The target is a YopX protein domain-containing protein from Paenibacillus.

Target sequence: MSFTVDQIVHKIDKPFLYVDYNELIEEDIIMLSKIDIKNDYFGVPVSLCEGLEVVGFQKDEDIDGTRDDIIVEGVCILNKTGYFNHVKWVLKIDDKGIRYMSDFLEKGW

Starting nanobody binder, numbered sequentially along the chain: QVQLVESGGGLVQAGGSLRLSCAASGSTRRIFYMGWYRQAPGKQRELVAAINSDGNTIYADSVKGRFTLSRDNAKNTVYLQMNSLKPEDTAVYYCNVLVGRSYWGQGTQVTVSS

Predicted complex (target, then binder):
């Protein structure tokens, strides 16, 4: 059974933007973009601005190879961390943290 | 649930060294990020050092060259070697582990006297 962002991408009225969990800067800050535009899940360019609410996602698999994507909710902000200064935009992750789609679907939005 | 065991804090003279450790247990999911934050009285909590699942490390500018973060993946443990300590390093140091959500240790006091 696969647990993918495809199952929710049409139900939430926010841009779905790819993130890489290996690009965490702080426990709740992840790299988003070097420039002011990032393509969403559908390949549509999204203009990034401070305060833009987004869903970050990454394709992932469980240890048995079952697809179980990860998802974060948060807001786009300027990178003021002092780290990786070439990255202009970061995603500030909300207090729900990083969730696997299997957990997200079971426990709700 | 994730349990964190912190150790290694205390009182030390300026110029001295301390080694902090934090062991994480109880996780059935991948640990994405482990590290240390600190908070001095009247200040906001700040990142000291962290290591992600790929082994990449981040250090606050104020500690670069003096502190070294290392990880033992087999034990899910991070170590913070703190050398050339200064009075401004005085703070409560918190272990931070990200597994879905952040888990925080209870904090360990580090006091550096002049």
């Amino acid at each position: 059974m696969s647990f993918t962002v495809d199952q929710i991408v049409h139900k939430i009225d926010k841009p779905f933007l790819y993130v890489d969990y290996n690009e965490l800067i702080e426990e709740d800050i992840i790299m988003l973009s070097k420039i002011d535009i990032k393509n969403d899940y559908f390949g549509v360019p999204v203009s990034l601005c401070e305060g833009l609410e987004v869903v970050g996602f990454q394709k992932d698999e469980d240890i048995d190879g079952t697809r179980d994507d990860i998802i974060v909710e948060g807001v786009c902000i300027l990178n003021k961390t002092g780290y990786f200064n070439h990255v202009k935009w970061v995603l500030k992750i909300d207090d729900k943290g990083i969730r696997y789609m299997s957990d997200f679907l079971e426990k709700g939005w | 649930q994730v349990q964190l065991v912190e150790s290694g804090g205390g009182l030390v003279q300026a110029g001295g060294s301390l080694r902090l450790s934090c062991a994480a247990s109880g996780s059935t999911r991948r640990i994405f990020y482990m590290g240390w934050y600190r908070q001095a009285p009247g200040k906001q909590r700040e990142l000291v050092a962290a290591i992600n699942s790929d082994g990449n490390t981040i250090y606050a500018d104020s500690v670069k060259g003096r502190f070294t973060l290392s990880r033992d993946n087999a034990k899910n443990t991070v170590y913070l070697q703190m050398n050339s300590l200064k009075p401004e390093d005085t703070a409560v140091y918190y272990c931070n582990v990200l597994v879905g959500r952040s888990y925080w240790g209870q904090g360990t006091q580090v006091t550096v006297s002049s």

All structures and binding effects here are predictions from computer models of the interface, not measurements.

The first trial changes the binder by R29S/Y33F, both in CDR1. R29 forms salt bridges with target D68 and D103, and Y33 rests on target L24, E26 and E27. What follows for predicted binding is impairment. The variant has no reliable pose, but losing a positive charge beside acidic residues is a plausible cause.

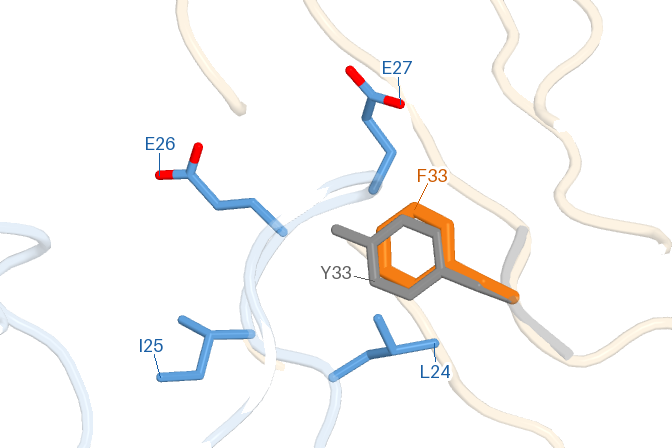
Y33F overlaid on the earlier pose near target L24, I25, E26 and E27, with the old side chain gray, the new one orange and target residues blue. Only one of the repeated predictions is pictured each time, with dashes for its possible hydrogen bonds; a bond that most other predictions lack is treated as absent in the text.

The next swaps are F32G/G100F. Binder F32 in CDR1 lies against target Y21 and I98, and G100 in CDR3 shares a backbone hydrogen bond with that same I98. The predicted hold on the target is looser. No dependable pose emerges, so the cause could be the ring removed, the ring added or both.

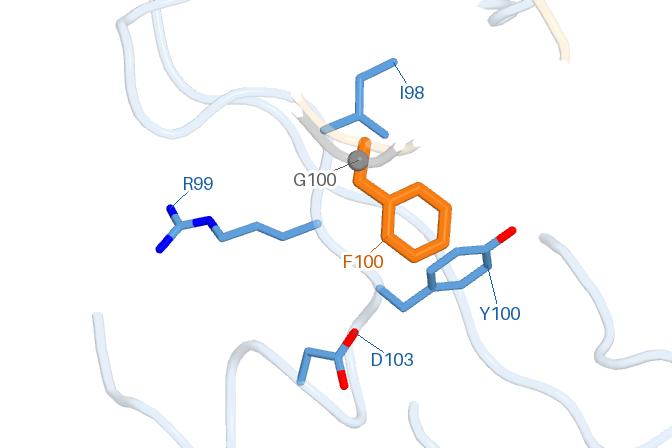
G100F overlaid on the earlier pose near target I98, R99, Y100 and D103.

In Y33F/S53G, the binder loses the hydroxyls of Y33, which sits on target L24, E26 and E27, and of CDR2's S53, which hydrogen-bonds to target N22. The variant is a keeper, predicted to bind better, and becomes the running best. F33 also reaches target I25, while G53 only grazes N22. Binder N52 and Y37 gain hydrogen bonds to the target's L24 backbone and E26, although binder D54 loses one to N22. Smaller side chains may let this target loop settle closer.

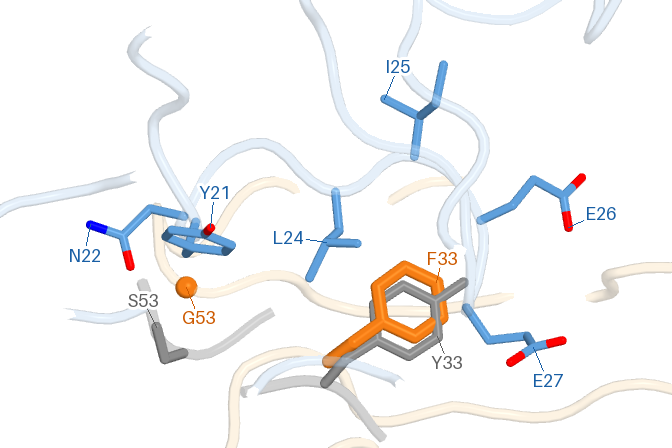
Y33F/S53G with target Y21, N22 and L24 through E27.

Trial 4 changes the binder by F32Y/N96R. F32 nestles among target Y21, I70 and I98, and N96 in CDR3 brushes target E27. What follows for predicted binding is severe impairment. With no trustworthy pose the cause is open: a hydroxyl may sit poorly among the isoleucines, or arginine may be too bulky at 96 despite the nearby acid.

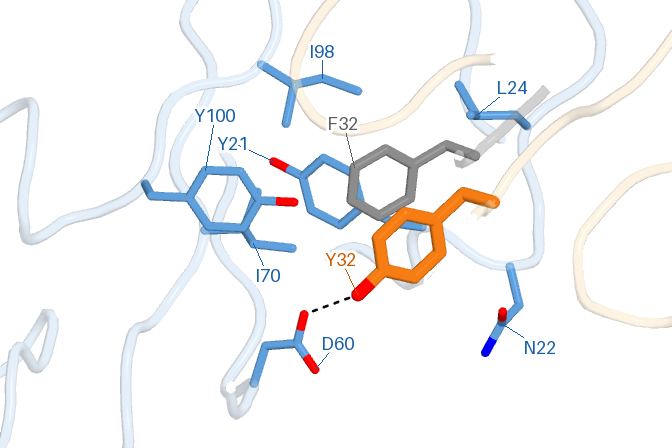
F32Y with target Y21, N22, L24, D60, I70, I98 and Y100.

Next comes T28I/G100S. Binder T28 in CDR1 has no lasting contact with the target, and G100 makes its backbone bond to target I98. The modelled hold is tighter, and this becomes the running best. I28 also stays clear of the target, S100 keeps the backbone bond, and binder R29 loses its salt bridge to target D103. The contacts do not explain the gain.

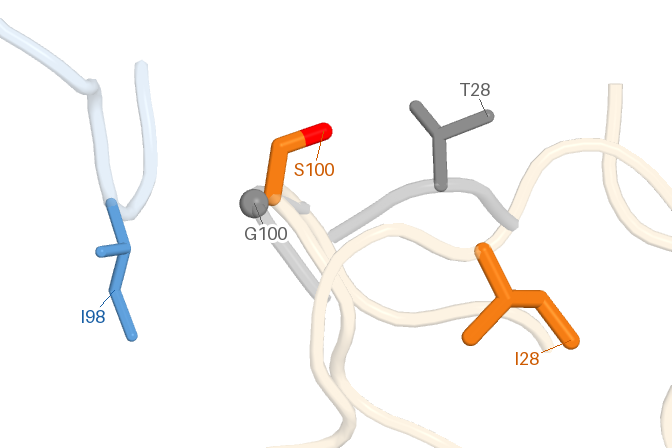
T28I/G100S with target I98.

N52L/S100E/S102D replaces binder residues that all make hydrogen bonds: N52 to the backbone of target N22 and L24, S100 to that of target I98, and S102 in CDR3 to target E27. The variant is dropped, as it is predicted to bind far worse. It yields no convincing pose. Leucine cannot reproduce asparagine's side-chain bonds, and the added acids are probably unwelcome on an already acidic surface.

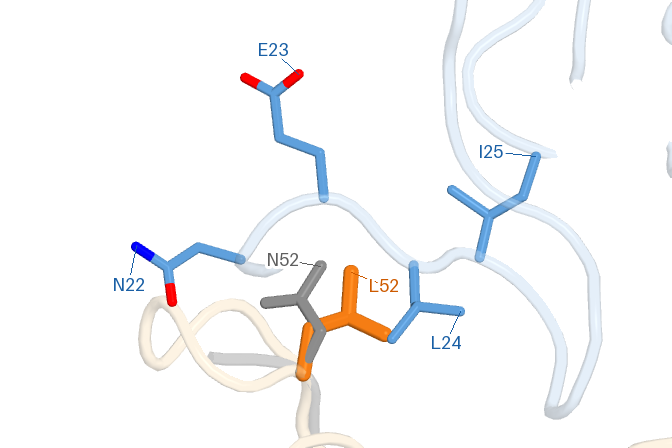
N52L overlaid on the earlier pose near target N22, E23, L24 and I25.

The binder is now changed by R29G/F33Y/D54S. R29 pairs with target D62 and D68, F33 covers target L24 through E27, and D54 in CDR2 contacts target N22 close to the like charges of D20 and E23. What follows is a large predicted impairment. The pose is uncertain, but any relief from removing D54's charge seems outweighed by the other changes, and R29 is again a suspect.

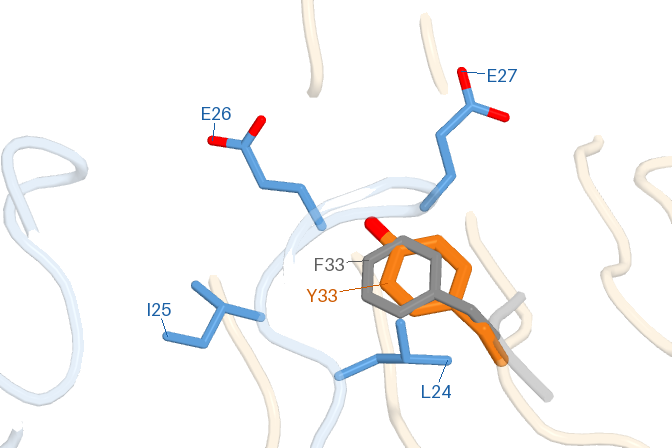
F33Y with target L24, I25, E26 and E27.

Trial 8 is F32R/N56I/S100P. Binder F32 touches target Y21, L24, I70 and I98, N56 in CDR2 has no regular partner, and S100 bonds to the target's I98 backbone. The predicted hold is tighter, giving a new running best. R32 stays against Y21 and adds a hydrogen bond to target N22 and a salt bridge to target D60. I56 meets target F84, and P100 trades the backbone bond for packing against target I70, I98 and Y100. Binder R29 also gains D60, while binder R30 lets go of D60 and N22. Better charge pairing and new nonpolar contact probably both help, though no swap is isolated.

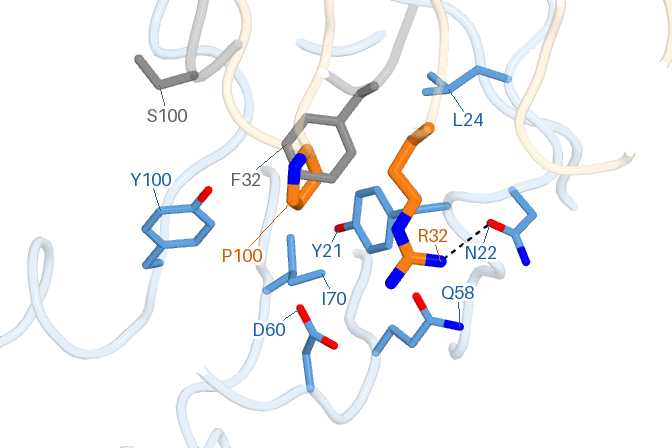
F32R/S100P with target Y21, N22, L24, Q58, D60, I70 and Y100.

In G53Y/P100L/S102P, binder G53 starts with a backbone hydrogen bond to target N22, P100 lies on target I70, I98 and Y100, and S102 skims target E27. This variant is set aside, with much worse predicted binding. No clear pose is found. Tyrosine may crowd N22, and moving the proline could reshape CDR3.

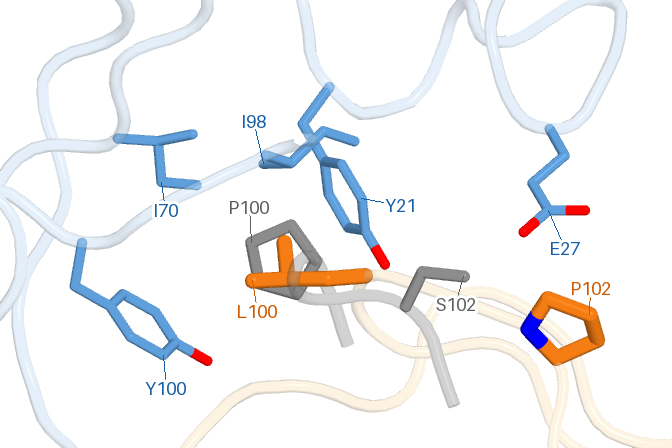
P100L/S102P with target Y21, E27, I70, I98 and Y100.

Trial 10 changes the binder by G53L/R101L. G53 holds the backbone of target N22, while R101 in CDR3 leans on target Y100 and forms a salt bridge with target D103. The predicted result is heavy impairment. The model cannot place the variant with confidence; leucine may be too large at 53, and it cannot pair with an acid at 101.

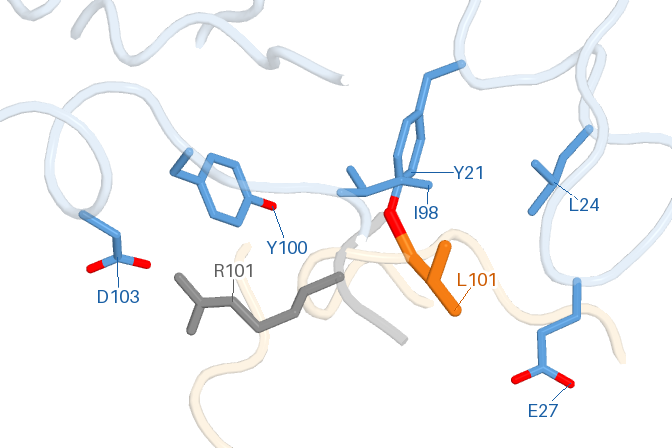
R101L with target Y21, L24, E27, I98, Y100 and D103.

The following trial makes the swaps R29W/N52D. Binder R29 now bridges to target D60, D62 and D68 and lies along E61 and Y100, and N52 hydrogen-bonds to the target's L24 backbone. The computed hold is far looser. There is no reliable pose, but both swaps shift the binder's charge toward negative, which likely suits these acidic loops badly.

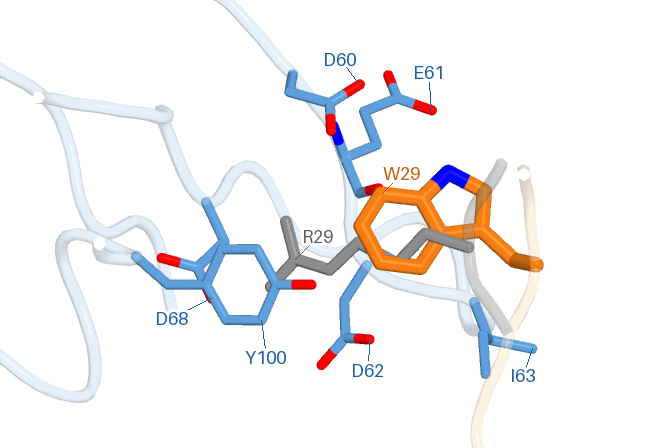
R29W overlaid on the earlier pose near target D60 through I63, D68 and Y100.

G53Q/I58T/R101Q alters binder G53, beside target N22; I58 in CDR2, which rests on target I25, Y83 and F84; and R101, the partner of target Y100 and D103. The variant is dropped for far worse predicted binding. Its pose is unresolved. Added bulk at 53, less nonpolar surface at 58 and the lost charge at 101 could each contribute.

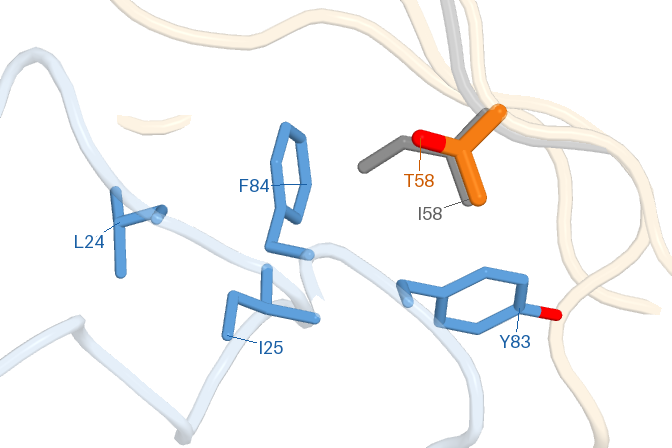
I58T overlaid on the earlier pose near target L24, I25, Y83 and F84.

The binder is next changed by D54Q/P100M/R101L. D54 touches target N22 near the like-charged E23, P100 sits on target I70, I98 and Y100, and R101 pairs with target D103. What follows for predicted binding is major impairment. Q54 gains a hydrogen bond to E23, and M100 contacts target I98, R99 and Y100 but leaves I70. L101 merely brushes target D95 through G97, and binder R29 loses target D60. The weakened anchoring of CDR3 and R29 probably costs more than Q54 returns.

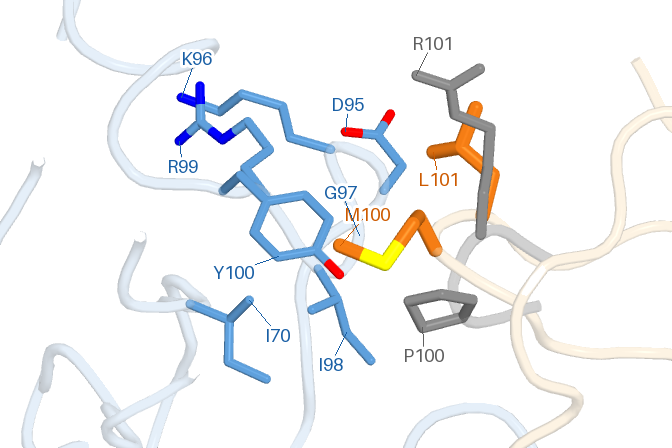
P100M/R101L, with the old binder overlaid on the new pose, near target I70 and D95 through Y100.

Trial 14 is T57I/I58Y/L98A. Binder T57 in CDR2 makes no consistent contact, I58 lies on target I25, Y83 and F84, and L98 in CDR3 touches target L24, E27 and I98. The predicted hold is tighter, and the variant takes over as the running best. Y58 keeps the packing and adds hydrogen bonds to the target's L24 and I25 backbone. I57 stays out of contact and A98 hardly reaches L24, while binder N96 closes on E27, R101 gains a backbone bond to target Y100, and D54 leaves N22. Tyrosine's combination of ring and hydroxyl is the likeliest benefit, though it is not tested alone.

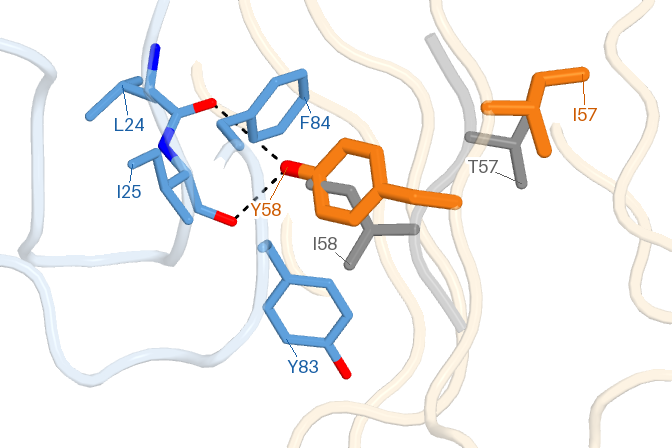
T57I/I58Y with target L24, I25, Y83 and F84.

R29H/S102L replaces binder R29, with its salt bridges to target D60, D62 and D68, and S102, at the edge of target E27. The variant is discarded, being predicted to bind much worse. H29 hydrogen-bonds to the target's E61 backbone and touches D62 and I63, but forms no salt bridge. L102 meets E27, while binder F33 and L47 lose target E26. Shorter and mostly neutral, histidine seems a poor substitute among these acids.

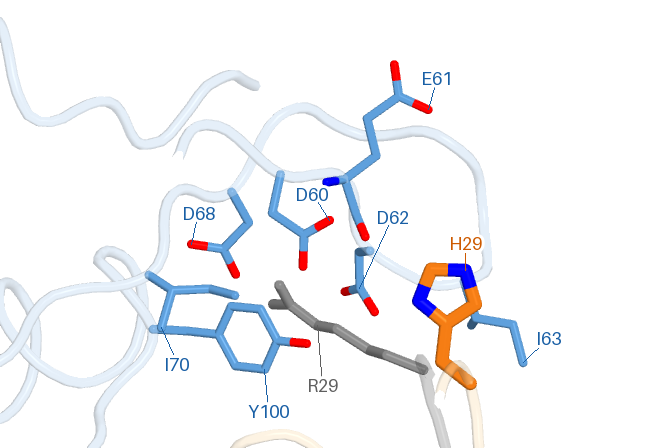
R29H with target D60 through I63, D68, I70 and Y100.

Trial 16 changes the binder by F33L/R101G. F33 lies against target L24 and E26, and R101 engages target Y100 and D103. Predicted binding suffers a large impairment. L33 keeps the same partners, whereas G101 has only a backbone bond to target I98, and binder Y37 and L47 lose packing on target E27 and E26. The missing arginine is the more likely cause.

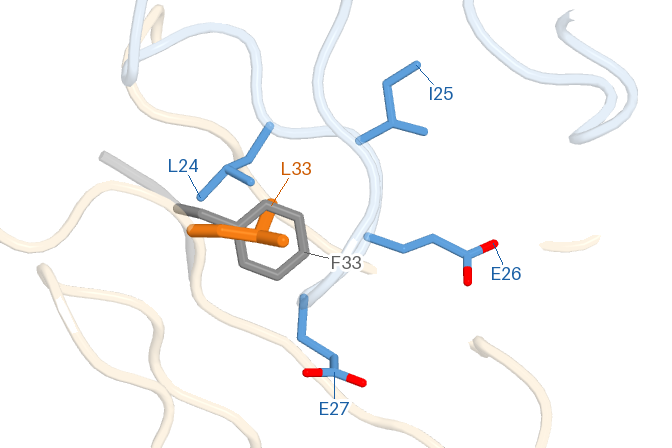
F33L with target L24, I25, E26 and E27.

In R32F/Y58N, binder R32 starts in contact with target Y21, N22 and D60, and Y58 with target L24, I25, Y83 and F84. The expected hold is looser. F32 touches Y21, N22 and target I70 but has neither the salt bridge nor the hydrogen bond. N58 retains Y83 and F84 but loses I25 and the bonds to the backbone. The loss of polar contacts at both positions probably explains the decline.

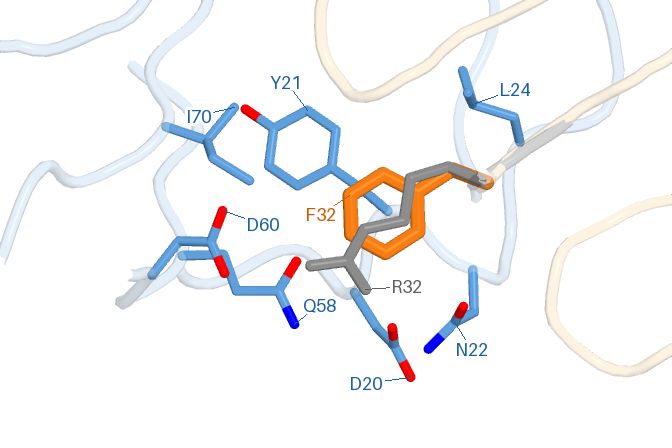
R32F with target D20, Y21, N22, L24, Q58, D60 and I70.

G53D/I56V changes binder G53, bonded to the backbone of target N22, and I56, which lies against target F84. The variant is dropped, with far worse binding predicted. No credible pose results. Aspartate adds bulk and negative charge near target D20 and E23, which looks more disruptive than trimming isoleucine to valine.

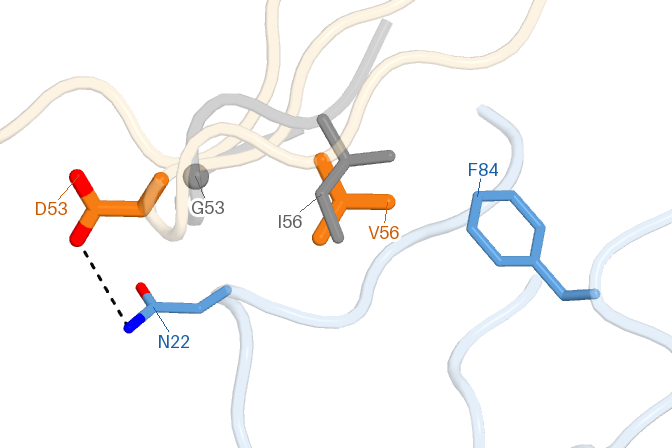
G53D/I56V with target N22 and F84.

The best design overall comes from trial 14 and carries T28I/F32R/Y33F/S53G/N56I/T57I/I58Y/L98A/G100P. It has a confidently modelled interface and is predicted to bind far better than the start.

Final binder sequence: QVQLVESGGGLVQAGGSLRLSCAASGSIRRIRFMGWYRQAPGKQRELVAAINGDGIIYYADSVKGRFTLSRDNAKNTVYLQMNSLKPEDTAVYYCNVAVPRSYWGQGTQVTVSS

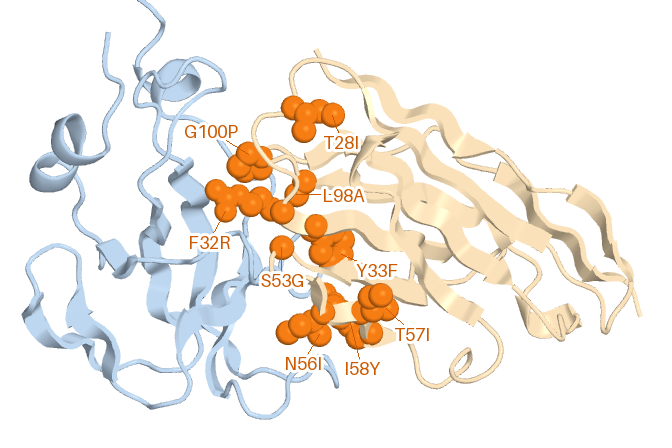
The final complex, with the target pale blue, the binder pale orange and side chains that differ from the start as orange spheres.

Against this target, the predictions favor arginines facing the acidic patches: binder R29 at target D60, D62 and D68, R32 at target D60, and R101 at target D103 and Y100. Every variant that replaces R29 or R101 fares worse, though always alongside other swaps.

Nonpolar side chains carry much of the rest. The models favor binder F33 over target L24 and E26, I56 against target F84, and P100 against target I70 and Y100. At binder 58 they favor tyrosine, which can cover target I25, Y83 and F84 while hydrogen-bonding to the backbone. Binder framework residues Y37, L47 and W104 support the contact around target E26 and E27.

Binder 53 appears to need a very small residue beside target N22: glycine is favored, and every variant with something larger than the original serine does far worse. Besides bulk there, the predictions argue against giving up the anchoring arginines and against adding acidic side chains opposite the target's acidic loops.